Interviewer: The target is a putative endonuclease from Ekhidna, possibly just one domain of it, with this sequence: MYYVYILSNYSKTVFYVGMTDDPGRRMYEHKNKIYPGFTEKYNCDLLLYYEEFEGSDQAAHREHQLKRYRKEWKRNLIDSLNPDWKDLTDRFPFEP

The starting binder is an antibody Fv with these heavy and light chains: VH: QVQLQESGPGLVAPSQSLSITCTVSGFSLTSSSVNWVRQPPGKGLEWLGMIWGKGSTAYNSALKSRLSISKDNSKSQVFLKMNSLHTDDTARYYCARSLMRTLSYWGQGTTLTVSS VL: DIVLTQSPASLSASVGETVTITCRASGNVVDLLAWYQQKQGKSPQLLVYYASTLADGVPSRFSGSGSGTQYSLKINSLQPEDFGSYYCQHSYDILFTFGGGTKLEIK

A model of the two together, with the target as the first chain:
């Protein structure tokens, strides 16, 4: 199972689109800044939205589409799954 | 390898209750959502409701008072109950697995006729 | 609640023609729109999801397009096996809503 997801910073003004086959591990890595990059630099560690796919090619195509969305469309997608804008990380438990 | 198969009574009298079973294979009910959809003869598709992997449910608001969805994870079965049947409930009833915010896998459906 | 209006309700076309079916939403569904094909006596089958992505095994003569409140399904070079009913569906509220359907008949 593959996931395309949207993260934000605390103030919900910066968004990041990523893809993973292990959302629990990936969110642990984001929250602990294990790897340098965009989410580490801009503090994007809130999981606000995700989509599930059976195939990696499907997920990769969708990730590319979502990366090109304007902020307004990303906010609309988040509203459709997560109208309270809560951190959804606990839907993917992970134990390091 | 993913399969869904509906089984039900076929014919039921008005005012009685419907019980339809969806038996699934190739995926776990604990990690996937299953939906019920019906189609009256010659008419379109109508979503009835769903049950999530964790057991919460949601229903079509127009039918919510008459519907109940439950499951038995160990038997790989999802159950649809509908009370107070009338002839307008005559339809083909499908169960379907949702993925990618779509109904990706469908059973073949079972026909319910509500007739006196 | 966001409702879907499909047009036309029925359509006749010849093999080899290109047809377009439309789906209008009463509110923005943010590309959370799918298309299904249902052949007579069969279960629906997913054709397109997220407005424009073909499901696995669907011929490339099918394409989905649109955004916001206006979506379309296009079938290029119509084949005899393409006739049947077509439905759009949105999942904007996590719940599923279907359009009224379009019956495609071959002349």
């Amino acid at each position: 199972m593959y996931y395309v997801y949207i993260l934000s910073n605390y103030s919900k003004t910066v968004f990041y689109v990523g893809m993973t086959d292990d959302p629990g591990r990936r969110m642990y890595e984001h929250k602990n800044k294990i790897y340098p990059g965009f989410t580490e630099k801009y503090n994007c560690d809130l999981l606000l939205y995700y989509e599930e796919f059976e195939g990696s090619d499907q997920a990769a195509h969708r990730e590319h589409q979502l990366k090109r969305y304007r902020k307004e469309w990303k906010r609309n997608l988040i509203d459709s799954l997560n109208p309270d804008w809560k951190d959804l990380t606990d839907r993917f438990p992970f134990e390091p | 390898q993913v399969q869904l198969q509906e089984s039900g009574p076929g014919l039921v009298a008005p005012s009685q209750s419907l019980s339809i079973t969806c038996t699934v294979s190739g995926f776990s009910l604990t990690s996937s959502s299953v939906n019920w959809v019906r189609q009256p003869p010659g008419k379109g598709l109508e979503w009835l409701g769903m049950i999530w992997g964790k057991g919460s449910t949601a229903y079509n608001s127009a039918l919510k008072s008459r519907l109940s969805i439950s499951k038995d994870n160990s038997k790989s079965q999802v159950f649809l109950k509908m009370n107070s049947l009338h002839t307008d409930d005559t339809a083909r009833y499908y169960c379907a697995r949702s993925l990618m915010r779509t109904l990706s896998y469908w059973g073949q459906g079972t026909t319910l006729t509500v007739s006196s | 609640d966001i409702v879907l209006t499909q047009s036309p309700a029925s359509l006749s076309a010849s093999v080899g023609e290109t047809v377009t079916i439309t789906c209008r939403a009463s509110g923005n569904v943010v590309d959370l729109l799918a298309w299904y094909q249902q052949k007579q006596g069969k279960s629906p089958q997913l054709l397109v999801y997220y407005a424009s992505t073909l499901a696995d095994g669907v011929p490339s003569r099918f394409s989905g397009s649109g955004s916001g409140t206006q979506y379309s399904l296009k079938i290029n070079s119509l084949q005899p096996e393409d006739f049947g009913s077509y439905y759009c569906q949105h999942s904007y509220d996590i719940l599923f809503t279907f359009g009224g359907g379009t019956k495609l008949e071959i002349k």

Where do they meet?

Designer: Every structure and binding outcome here is a model's prediction, not a measurement. Residues are numbered sequentially along each chain, and I mark the antibody's as heavy or light.

CDR-H3 reaches the target's M1 and E54, both in loops, F53 on a strand, and S80 in a helix. The light chain covers the target's helical W73, N76, L77, S80 and L81, while its CDR-L2 lies against E51, F53 and R62. Each step is compared with the reference, the best design up to that point.

Interviewer: Is light Y50D+T53I beneficial, detrimental or neutral?

Designer: Strongly detrimental, in the prediction. Both positions are in CDR-L2. Light Y50 rests against the target's E51, F53 and R62, whereas light T53 only grazes H61 and Q65. The variant has no reliable placement on the target, so its contacts can't be read. Losing the aromatic ring is the likelier cause, but this step alone can't separate the mutations.

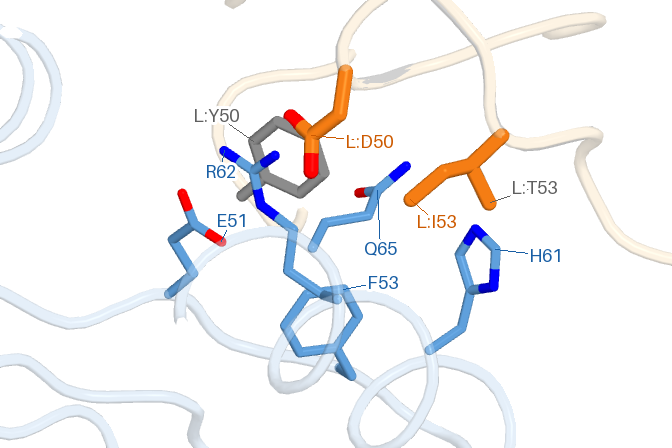
Light Y50D+T53I overlaid on the earlier pose near target E51, F53, H61, R62 and Q65, with old side chains gray, new ones orange and target residues blue. These views use one predicted model apiece and draw its polar contacts as dashes; the text follows the consensus of the predictions, so the two can differ.

Interviewer: What is the expected outcome of heavy R101Y relative to the reference?

Designer: Likely impaired. Heavy R101, in CDR-H3, lies against the target's S80 and hydrogen-bonds to both its side chain and its backbone. With tyrosine, the binding arrangement becomes uncertain. I infer that a rigid ring with a hydroxyl can't reproduce arginine's flexible reach and spread of hydrogen-bond donors.

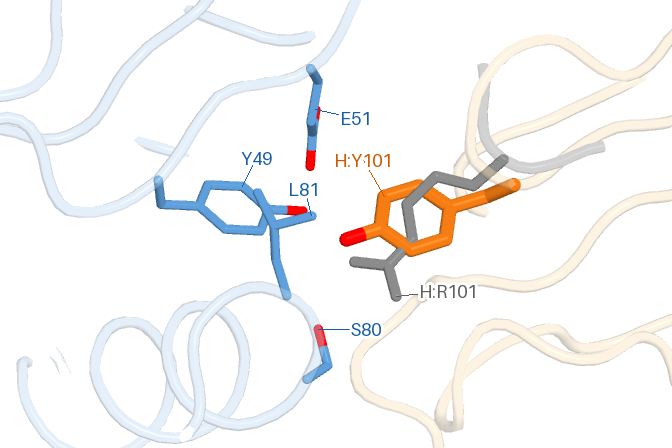
Heavy R101Y with target Y49, E51, S80 and L81.

Interviewer: Is light Y50D on its own a gain-of-affinity mutation?

Designer: No, predicted affinity falls sharply, and again no dependable pose emerges. This mutation is therefore enough for a large loss without light T53I. Tyrosine offers a broad surface to the target's F53 and to the side chains of E51 and R62. Aspartate removes that surface and probably puts a negative charge near E51, which the neighbouring R62 apparently doesn't offset.

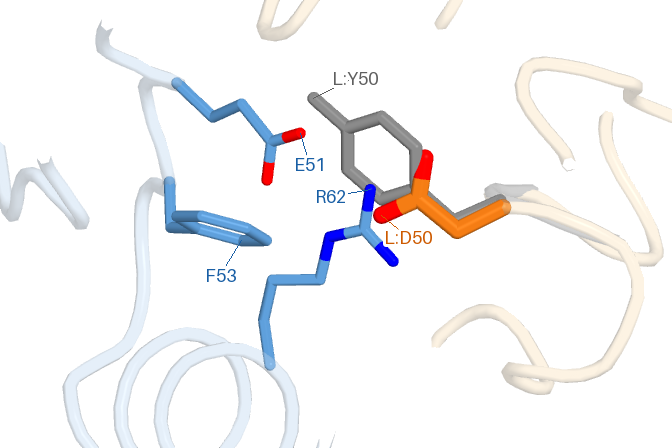
Light Y50D overlaid on the earlier pose, with target E51, F53 and R62.

Interviewer: Which label fits heavy L99N: beneficial, detrimental or neutral?

Designer: Detrimental, as modelled. Heavy L99, in CDR-H3, nestles against the target's M1 and E54, and the asparagine variant can't be positioned with confidence. Asparagine is roughly leucine's shape, but its amide is polar and probably a poor partner for methionine.

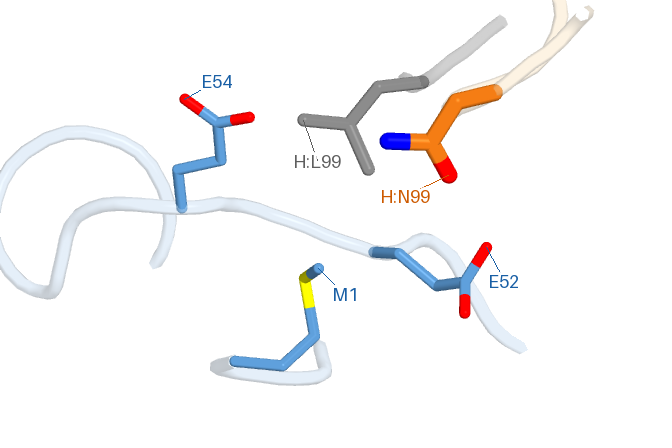
Heavy L99N with target M1, E52 and E54.

Interviewer: How should heavy R101L compare with the reference?

Designer: It is likely to be severely impaired, and its pose is unresolved. Leucine's side chain can't make any of arginine's hydrogen bonds to the target's S80. Taken with the tyrosine result, this suggests the position needs a long polar side chain, and that hydrophobic bulk is no substitute.

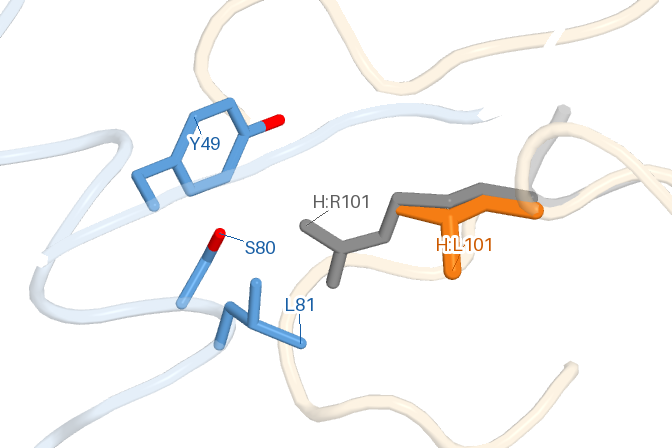
Heavy R101L overlaid on the earlier pose, with target Y49, S80 and L81.

Interviewer: Does light I94G gain affinity?

Designer: Yes, predicted affinity improves, and this becomes the reference. Light I94, in CDR-L3, leans on the target's L81, while the glycine only brushes S80. Elsewhere, heavy R101 gains a hydrogen bond to the target's Y49 and loses the one to the S80 backbone. The framework residue light Y49 also loses its hydrogen bond to the target's Q58.

Those exchanges don't obviously add up to a gain. Perhaps removing a branched side chain gives CDR-L3 room and flexibility to settle against the helix.

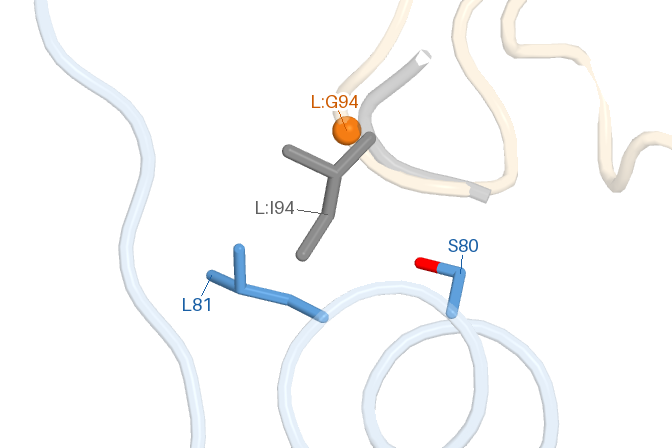
Light I94G with target S80 and L81.

Interviewer: How would you classify heavy L99K?

Designer: As detrimental, by prediction. In the current reference, heavy L99 touches the target's M1, E52 and E54, but lysine keeps only M1. The salt bridge from heavy R97 to the target's E54 disappears, and heavy R101 swaps its bond to the target's Y49 back for the S80 backbone. Heavy M100 gains contact with the target's E52, and light Y49 with F53, but evidently not enough to compensate.

A positive charge looks attractive beside glutamates, yet the lysine pairs with neither and seems to disturb the existing charge pair.

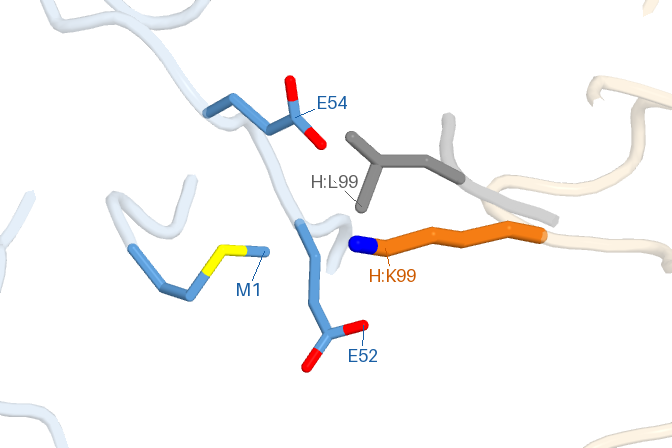
Heavy L99K with target M1, E52 and E54.

Interviewer: What do you expect from heavy M100F against the reference?

Designer: Binding is likely much weaker. Heavy M100, in CDR-H3, lies on the target's F53, and with phenylalanine there is no trustworthy pose. Aromatic rings can pair well, but this spot may need methionine's slim, flexible chain to mould around the target's ring.

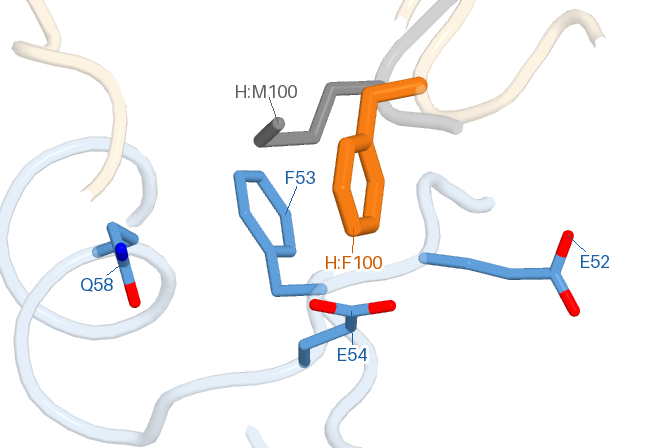
Heavy M100F with target E52, F53, E54 and Q58.

Interviewer: Is heavy L99F a gain-of-affinity mutation?

Designer: No, it reduces computed affinity. Phenylalanine keeps contact with the target's E54 but gives up M1 and E52, and heavy M100 comes off F53. In CDR-L1, light V30 leaves the target's N76 and meets Y69, with a hydrogen bond from its own backbone, while light D31 also settles against Y69. Changes that far away suggest the larger ring shifts the whole antibody, trading good contacts for less useful ones.

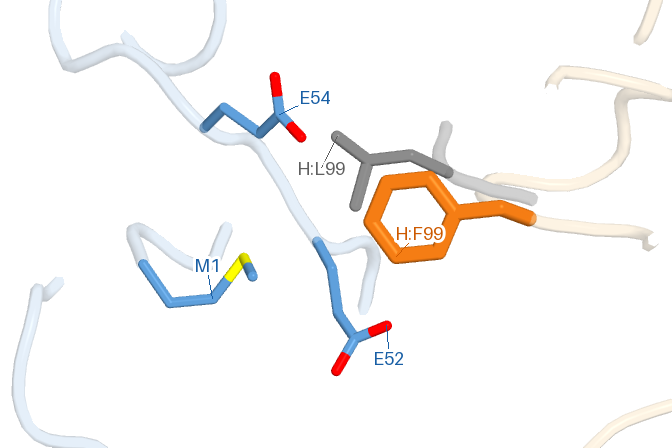
Heavy L99F with target M1, E52 and E54.

Interviewer: Beneficial, detrimental or neutral for heavy K54S + light S52D?

Designer: The prediction is detrimental. Heavy position 54, in CDR-H2, has no consistent target contact with either residue. Light position 52, in CDR-L2, only skims the target's Q65 before and after. Light G94 even gains a backbone-to-backbone hydrogen bond with the target's S80, so the contacts don't explain the loss. Both mutations make the antibody more negative, which may matter near an acidic patch, but neither can be singled out.

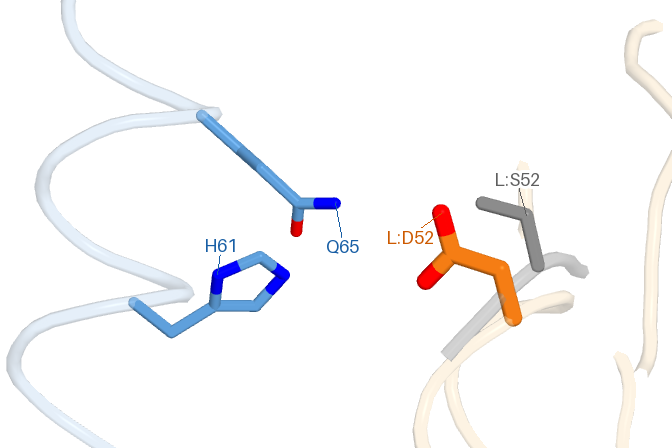
Light S52D with target H61 and Q65.

Interviewer: Where is heavy L99R expected to stand relative to the reference?

Designer: Likely far below it. Leucine's fit against the target's M1, E52 and E54 gives way to an uncertain pose. As with lysine, the nearby glutamates don't make a positive residue welcome. The position seems to call for compact nonpolar packing, which a long, charged arginine can't supply.

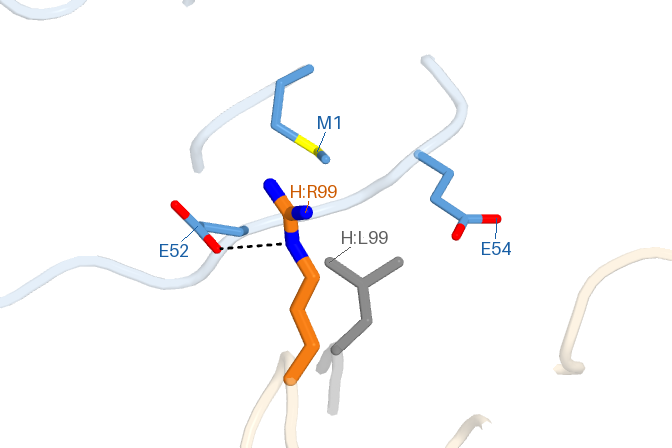
Heavy L99R with target M1, E52 and E54.

Interviewer: Does heavy Y105D + light Y92H raise affinity?

Designer: No, modelled affinity drops steeply. Heavy Y105, in CDR-H3, rests on the target's E54 and hydrogen-bonds to it, while light Y92, in CDR-L3, sits against S80. The variant has no convincing placement. Replacing a hydrogen-bond donor with a negative charge beside E54 is a plausible cause, though the histidine may contribute too.

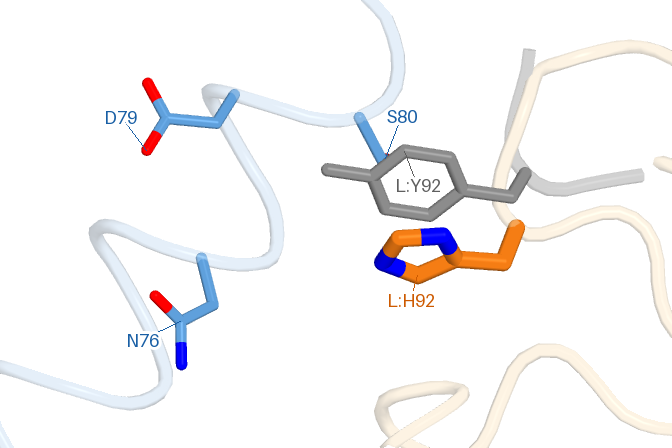
Light Y92H with target N76, D79 and S80.

Interviewer: What label does heavy R97L get?

Designer: Detrimental, according to the model. Heavy R97, at the base of CDR-H3, forms the salt bridge with the target's E54. Leucine can't pair with a carboxylate, and the pose becomes doubtful. I infer that this charge pair helps hold the loop on the target.

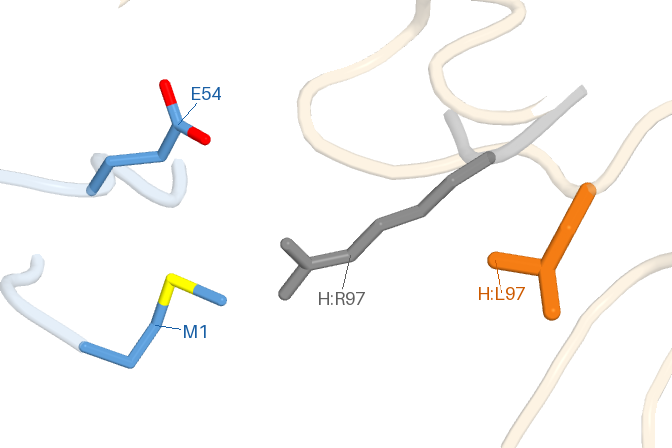
Heavy R97L with target M1 and E54.

Interviewer: What is the expected result of heavy S31T + light D93N?

Designer: Likely improved relative to the reference, so both mutations join light I94G in a new reference. Heavy S31, in CDR-H1, has no lasting contact, and the threonine just reaches the target's E52. Light position 93, in CDR-L3, grazes the target's S80 with either residue. Such faint contacts don't account for the gain. Threonine adds a methyl group and asparagine removes a negative charge not far from the target's D79, but the credit can't be divided between them.

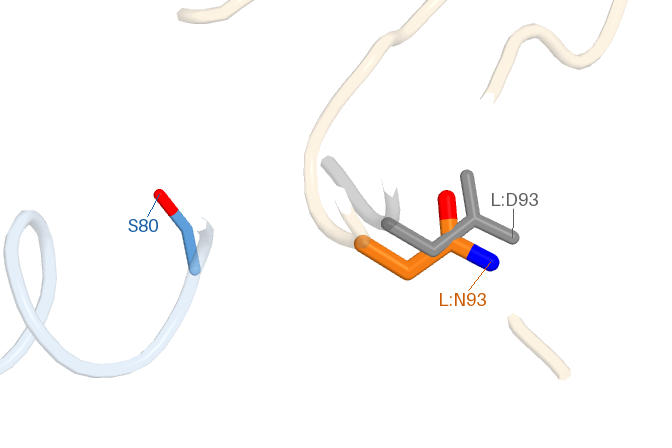
Light D93N with target S80.

Interviewer: Is light Y92P a gain-of-affinity mutation?

Designer: Yes, affinity is predicted to improve, and the proline is carried into the reference. Tyrosine lies against the target's S80, which proline hardly touches. However, neighbouring light N93 now makes a backbone-to-backbone hydrogen bond with S80 and rests on the target's P83. Heavy L99 also shifts its contact from the target's E54 to F53. Proline restricts the backbone, so it may hold CDR-L3 in a shape that lets the next residue engage.

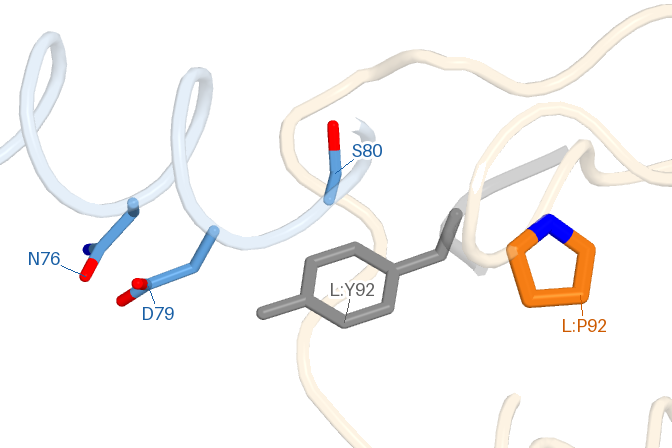
Light Y92P with target N76, D79 and S80.

Interviewer: Is heavy L99I beneficial, detrimental or neutral?

Designer: Strongly detrimental, as predicted. Heavy L99 now fits against the target's M1, E52 and F53, and the isoleucine variant finds no secure pose. The residues are isomers, but isoleucine branches closer to the backbone, which may spoil the packing or the loop's shape. With asparagine, lysine, phenylalanine and arginine also faring worse, the position appears to need leucine's shape as well as its hydrophobicity.

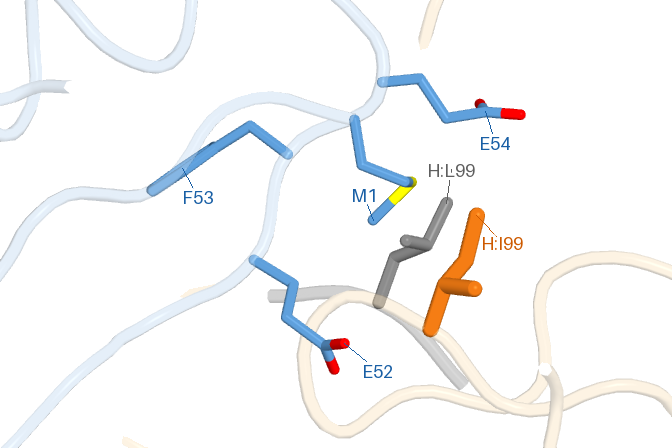
Heavy L99I with target M1, E52, F53 and E54.

Interviewer: Which design is best overall?

Designer: The one with heavy S31T and light Y92P+D93N+I94G. Its predicted binding is far better than the start's, and its interface is modelled with confidence. Its sequence is: VH: QVQLQESGPGLVAPSQSLSITCTVSGFSLTTSSVNWVRQPPGKGLEWLGMIWGKGSTAYNSALKSRLSISKDNSKSQVFLKMNSLHTDDTARYYCARSLMRTLSYWGQGTTLTVSS VL: DIVLTQSPASLSASVGETVTITCRASGNVVDLLAWYQQKQGKSPQLLVYYASTLADGVPSRFSGSGSGTQYSLKINSLQPEDFGSYYCQHSPNGLFTFGGGTKLEIK

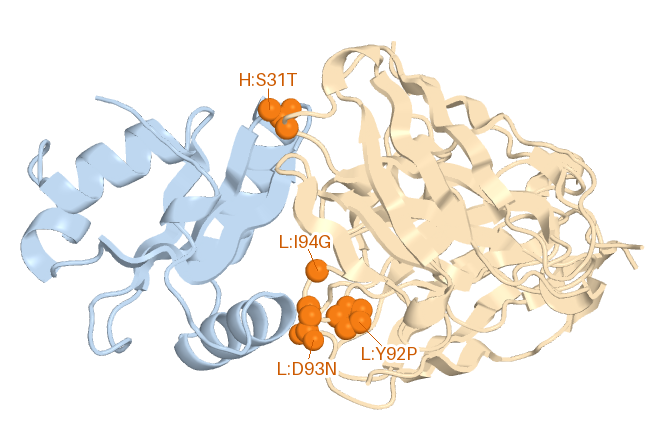
The whole final complex, with the target pale blue, the binder pale orange and the side chains that differ from the start as orange spheres.

Interviewer: So what does this target want from a binder?

Designer: The predictions favor a closely fitted CDR-H3. That means arginine at heavy 97 to pair with the target's E54, and leucine at heavy 99 against M1, E52 and F53. Heavy 100 suits a flexible methionine on the target's F53, with its backbone bonded to that of E52. Heavy 101 suits arginine, hydrogen-bonding to the target's Y49 and S80 and lying against L81.

They also favor tyrosine at light 50, covering the target's E51, F53 and R62. In CDR-L3, proline, asparagine and glycine at light 92 to 94 appear to let the backbone meet the target's S80. The best design also has light V30 and L32 on the target's L77, and heavy K54 reaching the D90 backbone and R91, though no step isolates their value.

What they disfavor is aspartate at light 50, and possibly added negative charge elsewhere near the target's glutamates. Avoid removing the CDR-H3 arginines, putting aromatic bulk at heavy 99 or 100, or giving heavy 99 a polar, charged or beta-branched side chain.